The target is a YtkA-like domain-containing protein from Bacillales.

Target sequence: MKKMWLAVATTAVLVAGCSSNSAEPEVPEIVEVEIQTPTEVPLAPLTLEARVTQAGKELEDAHVQFEFWQSGLRDEGYMLDGEYQGDGIYQVKVEPEQDGIYYMFAHTTASGMHVMPKQEIKIGEPTMDEVIPEGPNDNNDMR

Starting nanobody, numbered sequentially along the chain: EVQLVESGGGVVQPGGSLRLSCVASRITVSTHVMAWYRQTPGNQRDWLATILRSGSTRYADSVKGRFTVSRDNAKNTVYLQMNSLRPEDTALYYCRDQKDGYWGQGTLVTVSS

This is the structural model for those sequences.
Amino acid sequence: MKKMWLAVATTAVLVAGCSSNSAEPEVPEIVEVEIQTPTEVPLAPLTLEARVTQAGKELEDAHVQFEFWQSGLRDEGYMLDGEYQGDGIYQVKVEPEQDGIYYMFAHTTASGMHVMPKQEIKIGEPTMDEVIPEGPNDNNDMR
Amino acid sequence: EVQLVESGGGVVQPGGSLRLSCVASRITVSTHVMAWYRQTPGNQRDWLATILRSGSTRYADSVKGRFTVSRDNAKNTVYLQMNSLRPEDTALYYCRDQKDGYWGQGTLVTVSS
Repeated sequence: MKKMWLAVATTAVLVAGCSSNSAEPEVPEIVEVEIQTPTEVPLAPLTLEARVTQAGKELEDAHVQFEFWQSGLRDEGYMLDGEYQGDGIYQVKVEPEQDGIYYMFAHTTASGMHVMPKQEIKIGEPTMDEVIPEGPNDNNDMR
Repeated sequence: EVQLVESGGGVVQPGGSLRLSCVASRITVSTHVMAWYRQTPGNQRDWLATILRSGSTRYADSVKGRFTVSRDNAKNTVYLQMNSLRPEDTALYYCRDQKDGYWGQGTLVTVSS
């Protein structure tokens, strides 16, 4: 019996050597991030919301940071961690203080991917000529 | 209550220069986002320039290269240096505390020969 258990260990080594999960890398499935925040809202506390999926499966272990800023003032904006709510939903509350055109990113890291959808949000009834235009870098990841 | 008081407006010939001042009270200009706007008759206020808390500046295309926003923190004052003035720069000029939404009363600039 002890003489044959080395053959069993060799079979276990074959399982390790036959762990061919590295032998044929498959195309990684994309991470999808859908912003679910409304695009037009009154001036009031606002919940920023995004749904994170991969291959139609809701992801609960994503890292979502919401960026939120008034048009032209991205450097004065907020970067807030999203809290998981179930069903792939991440949320954070913001409290805008002025009517305006605002932007958000849902900066999402999951499965080694970074995905950052952007949305414009009209808050209240801004006077459009008073809106500061977006800066040249306001579509970039870096602030 | 925040007060913003603009001054330095007047009549100048085309190609001339003016410096506008905005003296703030009950806020500290170095810790606030401050901006300049102007308004012509029959129009809403137009954004011209912003100075961020960091001191970084941004300008509307219509004034870039001609106007410079700056501040003097010891005097709690924001400036707009206006060079190479044109007749279309004729307007009422406003200082704004951008994040809180307060406006000054404005100072009139007239560019004419």

All structures and effects described here are a model's predictions, plausible but not verified by experiment.

The starting nanobody is the first template, the design that a variant is made from and compared with. Changing its arginine 58 to tyrosine and glutamine 98 to alanine makes predicted affinity fall sharply. In the template, Arg58 hydrogen-bonds to the backbone of target Gly72, Pro133 and Glu134, while binder Gln98 rests against target Ile132. The variant cannot be placed reliably on the target, and either loss could be responsible.

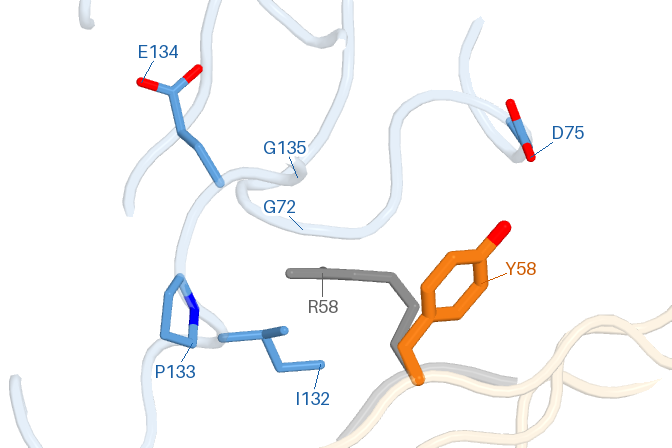
Arginine 58 to tyrosine, overlaid on the template's pose near target Gly72, Pro133 and Glu134, with the old side chain gray, the new one orange and target residues blue. Each close-up shows one of several predicted models, with close polar atoms joined by dashes; some don't hold up in repeat predictions, and the text doesn't count them.

Changing serine 56 to aspartate and aspartate 100 to histidine is predicted to be harmless but no help. His100 replaces a like-charge pairing with target Glu97 by a hydrogen bond, while Asp56 brings a negative charge near target Asp75. The effects may cancel, and the template stays.

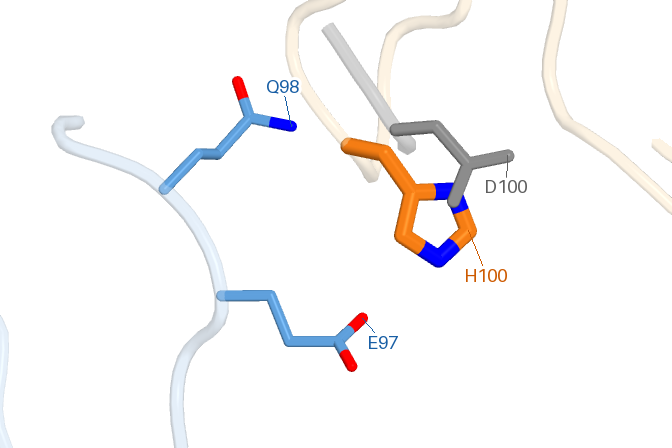
Aspartate 100 to histidine, beside target Glu97 and Gln98.

With arginine 53 to proline and glutamine 98 to isoleucine, the modelled interaction gets stronger. Pro53 gives up a salt bridge and a backbone hydrogen bond to target Glu76. Binder Ile98 keeps the backbone hydrogen bond to target Gln98 and offers target Ile132 a nonpolar partner, which may outweigh that loss. Both changes enter the template.

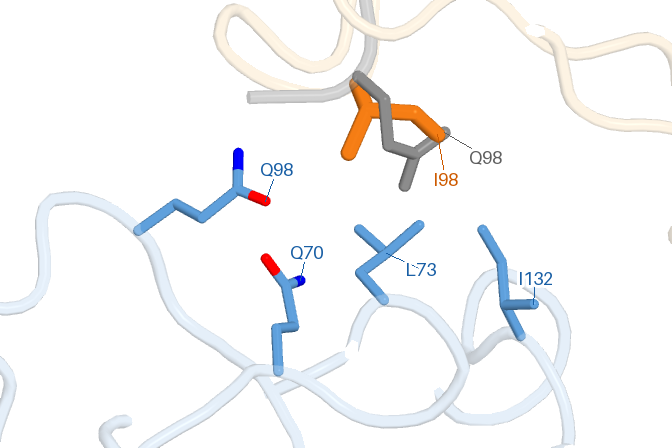
Glutamine 98 to isoleucine, among target Gln70, Leu73, Gln98 and Ile132.

Changing glycine 101 to lysine is predicted to improve binding and is carried forward. The glycine only grazes target Gln98, and the lysine only grazes target Asp99 and Glu130, though its positive charge may suit these acidic neighbours. Elsewhere, binder Val33 gains packing against target Leu73, and binder Lys99 loses a backbone hydrogen bond to target Gln98.

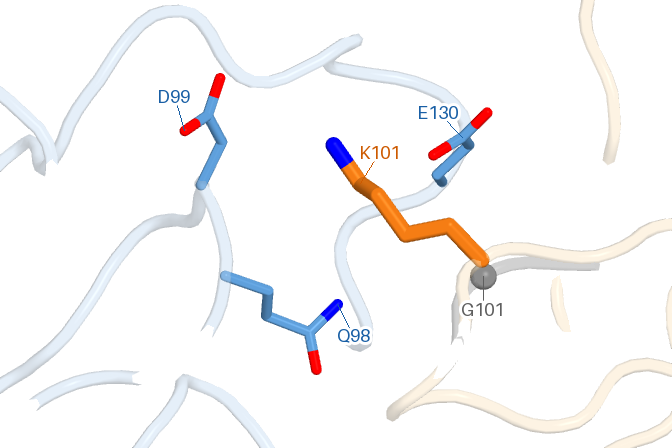
Glycine 101 to lysine, near target Gln98, Asp99 and Glu130.

Together, proline 53 to alanine and arginine 96 to threonine are predicted to destabilize the complex greatly. In the current template, Pro53 lies against target Glu76, and Arg96 forms a salt bridge with target Glu130. Threonine cannot supply that charge, which may be why no credible bound arrangement emerges.

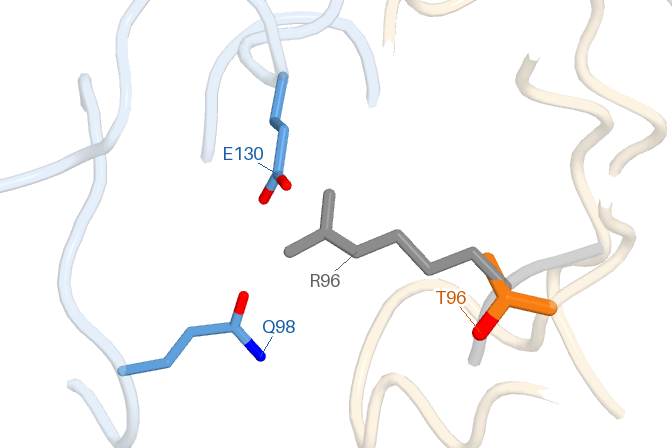
Arginine 96 to threonine, with target Gln98 and Glu130.

The next variant changes proline 53 to threonine and arginine 96 to serine, and predicted affinity falls steeply. Its placement is also uncertain. The loss of the salt bridge from binder Arg96 is a plausible shared cause, although both variants alter position 53 too.

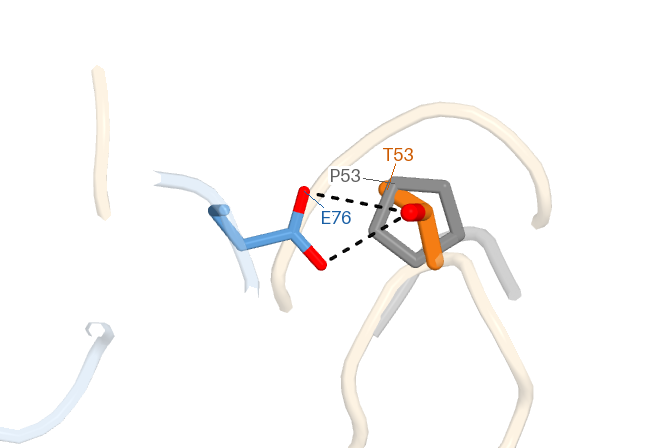
Proline 53 to threonine, beside target Glu76.

On its own, threonine 50 to isoleucine is predicted to impair binding. Both side chains make only glancing contact with target Leu73 and Ile132, and isoleucine also brushes target Gly72. Binder Val33 loses its packing against Leu73, so the extra bulk may disturb the neighbouring fit.

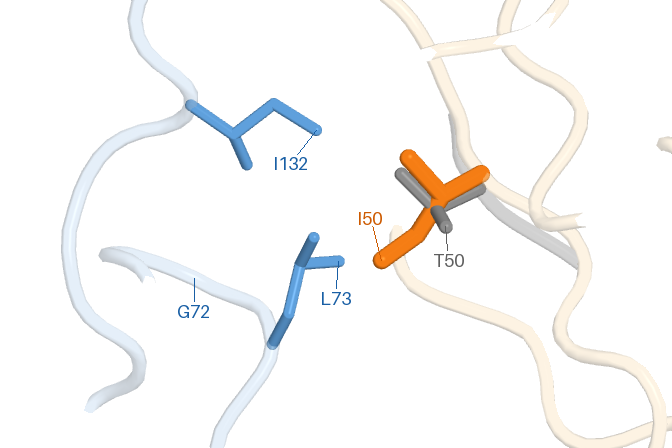
Threonine 50 to isoleucine, near target Gly72, Leu73 and Ile132.

Pairing threonine 50 to tyrosine with leucine 52 to aspartate weakens the modelled interaction. Tyr50 hydrogen-bonds to the backbone of target Gly72 and packs against target Leu73 and Ile132. However, Asp52 puts a like charge beside target Asp75, where leucine packs in the template, and binder Val33 and Pro53 lose contacts. These costs apparently exceed whatever the ring adds.

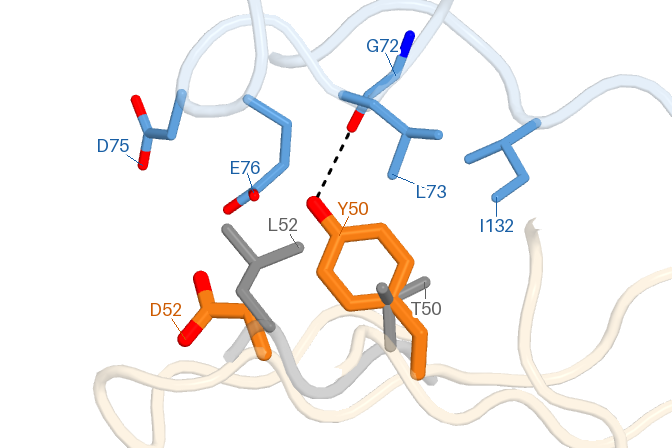
Threonine 50 to tyrosine and leucine 52 to aspartate, with target Gly72, Leu73, Asp75 and Ile132.

Changing arginine 58 to lysine and arginine 96 to tyrosine is predicted to be very harmful, leaving no dependable model of the complex. Tyrosine cannot form the salt bridge to target Glu130. Lysine keeps the charge at 58, but lacks arginine's broad guanidinium group, which can donate hydrogen bonds to several backbone carbonyls at once.

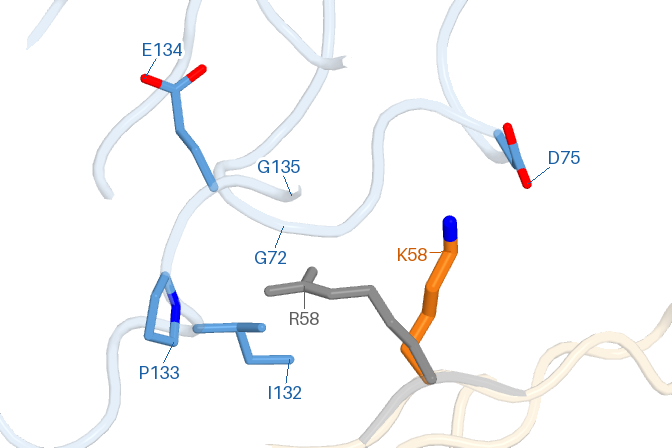
Arginine 58 to lysine, overlaid on the template's pose near target Gly72, Pro133 and Glu134.

With proline 53 to arginine and isoleucine 98 to tryptophan, predicted affinity falls. Arg53 regains its salt bridge to target Glu76, and Trp98 reaches target Gln70 and Leu73 as well as Ile132. Yet binder Val33, Arg45 and Arg96 each lose a contact, suggesting that the large ring fits at the expense of the surrounding interface.

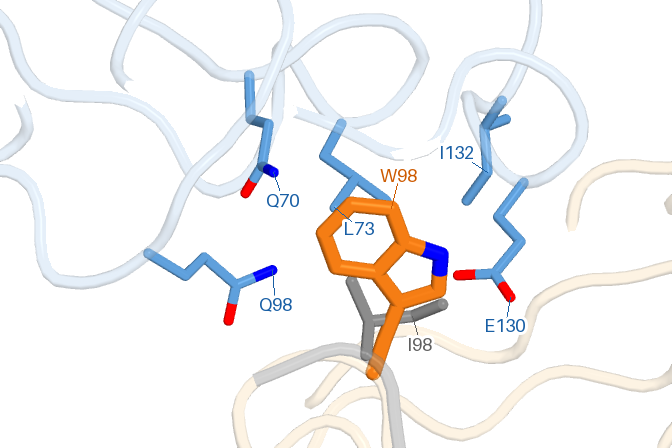
Isoleucine 98 to tryptophan, among target Gln70, Leu73, Gln98 and Ile132.

A variant combining valine 33 to tyrosine and leucine 52 to asparagine has a much weaker modelled interaction. Both new side chains hydrogen-bond to target Asp75, but the leucine's packing there disappears, as do the contact of binder Pro53 with target Glu76 and the salt bridge from binder Lys99 to target Glu97. New hydrogen bonds, which compete with water, may be poor compensation.

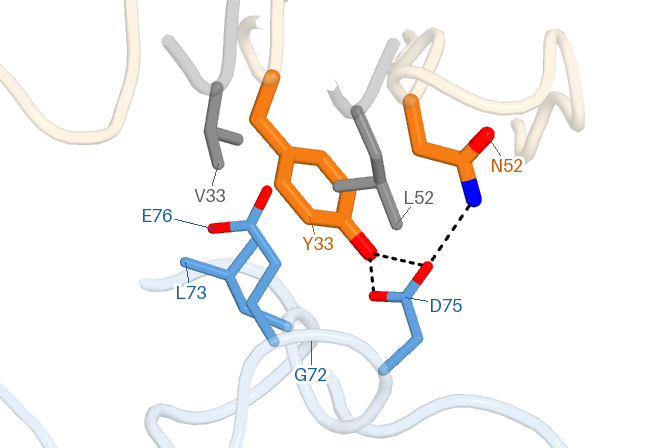
Valine 33 to tyrosine and leucine 52 to asparagine, near target Leu73, Asp75 and Glu76.

Changing arginine 58 to leucine and isoleucine 98 to glutamine is predicted to impair binding severely, and the binder finds no convincing placement. Leucine's side chain cannot hydrogen-bond to the target backbone as arginine's does, and glutamine returns a polar group to the position facing target Ile132. Both may contribute.

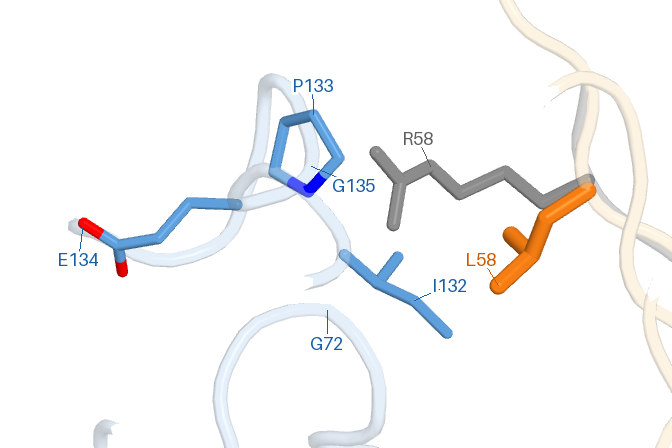
Arginine 58 to leucine, overlaid on the template's pose beside target Gly72, Pro133 and Glu134.

Combining arginine 96 to lysine with lysine 101 to tyrosine is predicted to destabilize the complex. Tyr101 packs against target Gln98 and hydrogen-bonds to the backbone of target Asp99, but Lys96 keeps no lasting hold on target Glu130, and binder Lys99 loses its salt bridge. Positive charge alone may therefore be insufficient at 96.

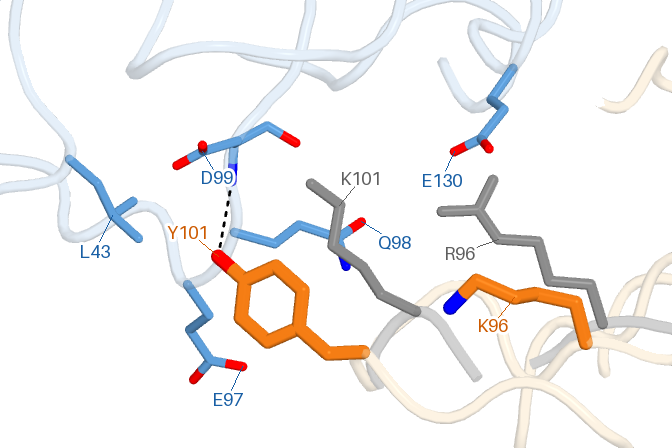
Arginine 96 to lysine and lysine 101 to tyrosine, with target Glu97, Gln98, Asp99 and Glu130.

When threonine 50 to serine accompanies arginine 96 to tyrosine, predicted affinity drops sharply, and the bound arrangement is unresolved. The template's Thr50 touches the target only lightly, so the missing salt bridge to target Glu130 seems the likelier cause.

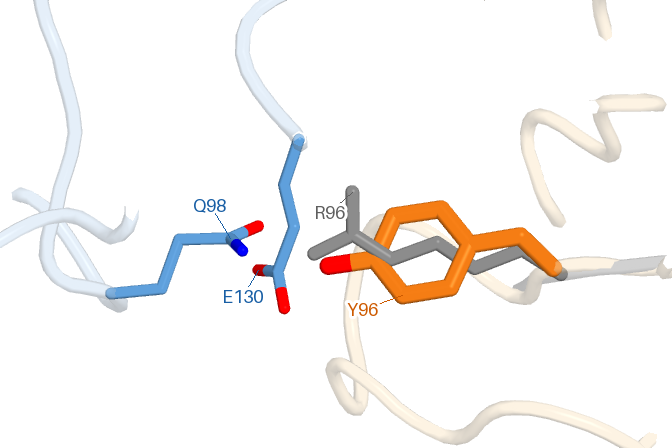
Arginine 96 to tyrosine, overlaid on the template's pose near target Gln98 and Glu130.

Changing valine 33 to lysine and lysine 99 to threonine is predicted to be highly harmful. No reliable complex is available to inspect, but the template suggests two costs: a charge arrives where valine packs against target Leu73 and Glu76, and the salt bridge to target Glu97 is removed.

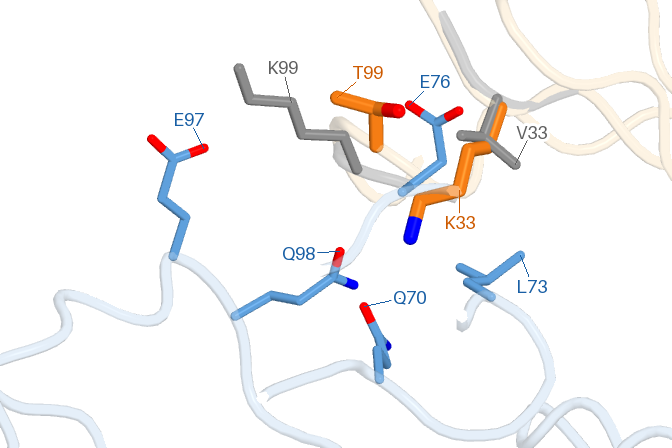
Valine 33 to lysine and lysine 99 to threonine, overlaid on the template's pose near target Leu73, Glu76 and Glu97.

With leucine 52 to isoleucine and proline 53 to arginine, predicted affinity rises, and this variant becomes the template. Ile52 packs against target Glu76 as well as Asp75, while Arg53 restores the salt bridge and backbone hydrogen bond to Glu76. This suggests that the earlier gain involving Pro53 owes more to its partner, binder Ile98.

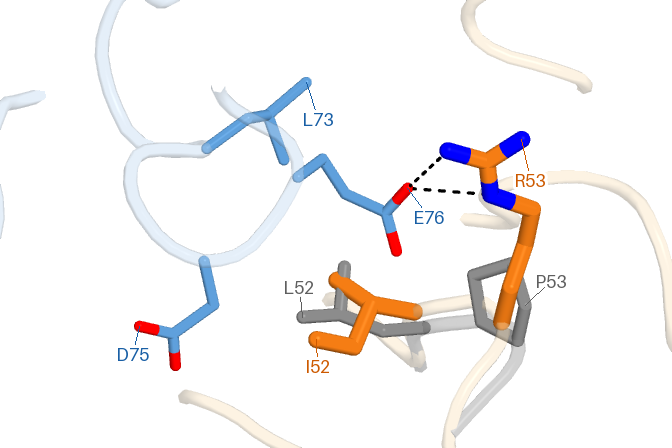
Leucine 52 to isoleucine and proline 53 to arginine, beside target Leu73, Asp75 and Glu76.

Changing serine 54 to lysine leaves predicted affinity about the same, so the template keeps serine. Either residue merely skims target Glu76, and the added charge forms no salt bridge.

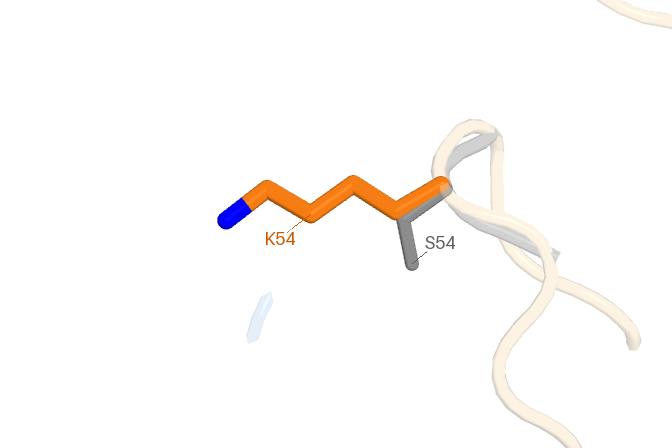
Serine 54 to lysine, with no target residue close enough to draw.

Changing arginine 53 to glutamine makes the modelled interaction weaker. The salt bridge, backbone hydrogen bond and packing with target Glu76 dwindle to a faint touch. Because this change comes alone, it directly supports keeping arginine here.

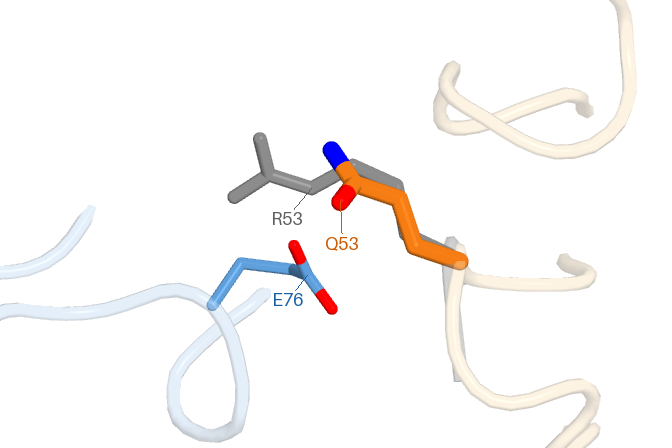
Arginine 53 to glutamine, beside target Glu76.

The best design differs from the start by leucine 52 to isoleucine, glutamine 98 to isoleucine and glycine 101 to lysine. Its predicted binding is far stronger, and its interface is modelled with confidence.

Final sequence: EVQLVESGGGVVQPGGSLRLSCVASRITVSTHVMAWYRQTPGNQRDWLATIIRSGSTRYADSVKGRFTVSRDNAKNTVYLQMNSLRPEDTALYYCRDIKDKYWGQGTLVTVSS

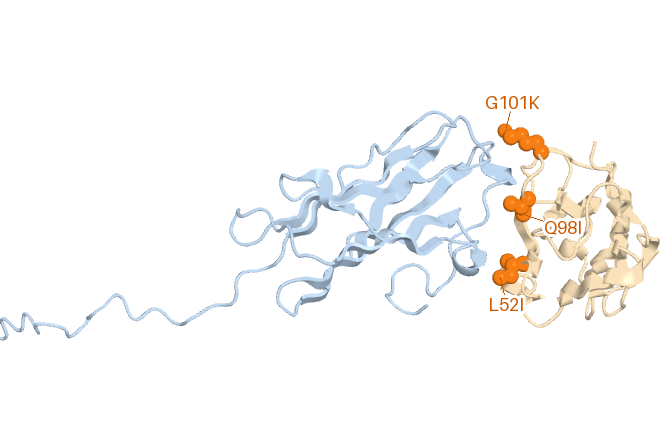
The final complex, with the target pale blue, the binder pale orange and the side chains that differ from the start as orange spheres.

Against this acidic target, the predictions favor positive side chains that reach specific partners: binder Arg53 to target Glu76, binder Arg96 to target Glu130, and binder Lys99 to target Glu97. They also favor lysine at binder position 101, near acidic residues, and arginine at 58, bonding to the target backbone at Pro133. The case for positions 58, 96 and 99 rests only on paired changes.

Moderately sized nonpolar side chains are favored for packing: binder Val33 against target Leu73 and Glu76, binder Ile52 against target Asp75 and Glu76, and binder Ile98 against target Ile132. The binder's framework residues Tyr37, Gln44, Arg45, Trp47 and Trp103, which are never varied, hold the target stretch from Asp129 to Pro133.

The predictions argue against replacing the interface arginines, even with lysine, placing negative charge beside target Asp75, or adding bulk at binder positions 33, 50 and 98, where new contacts come with the loss of existing ones.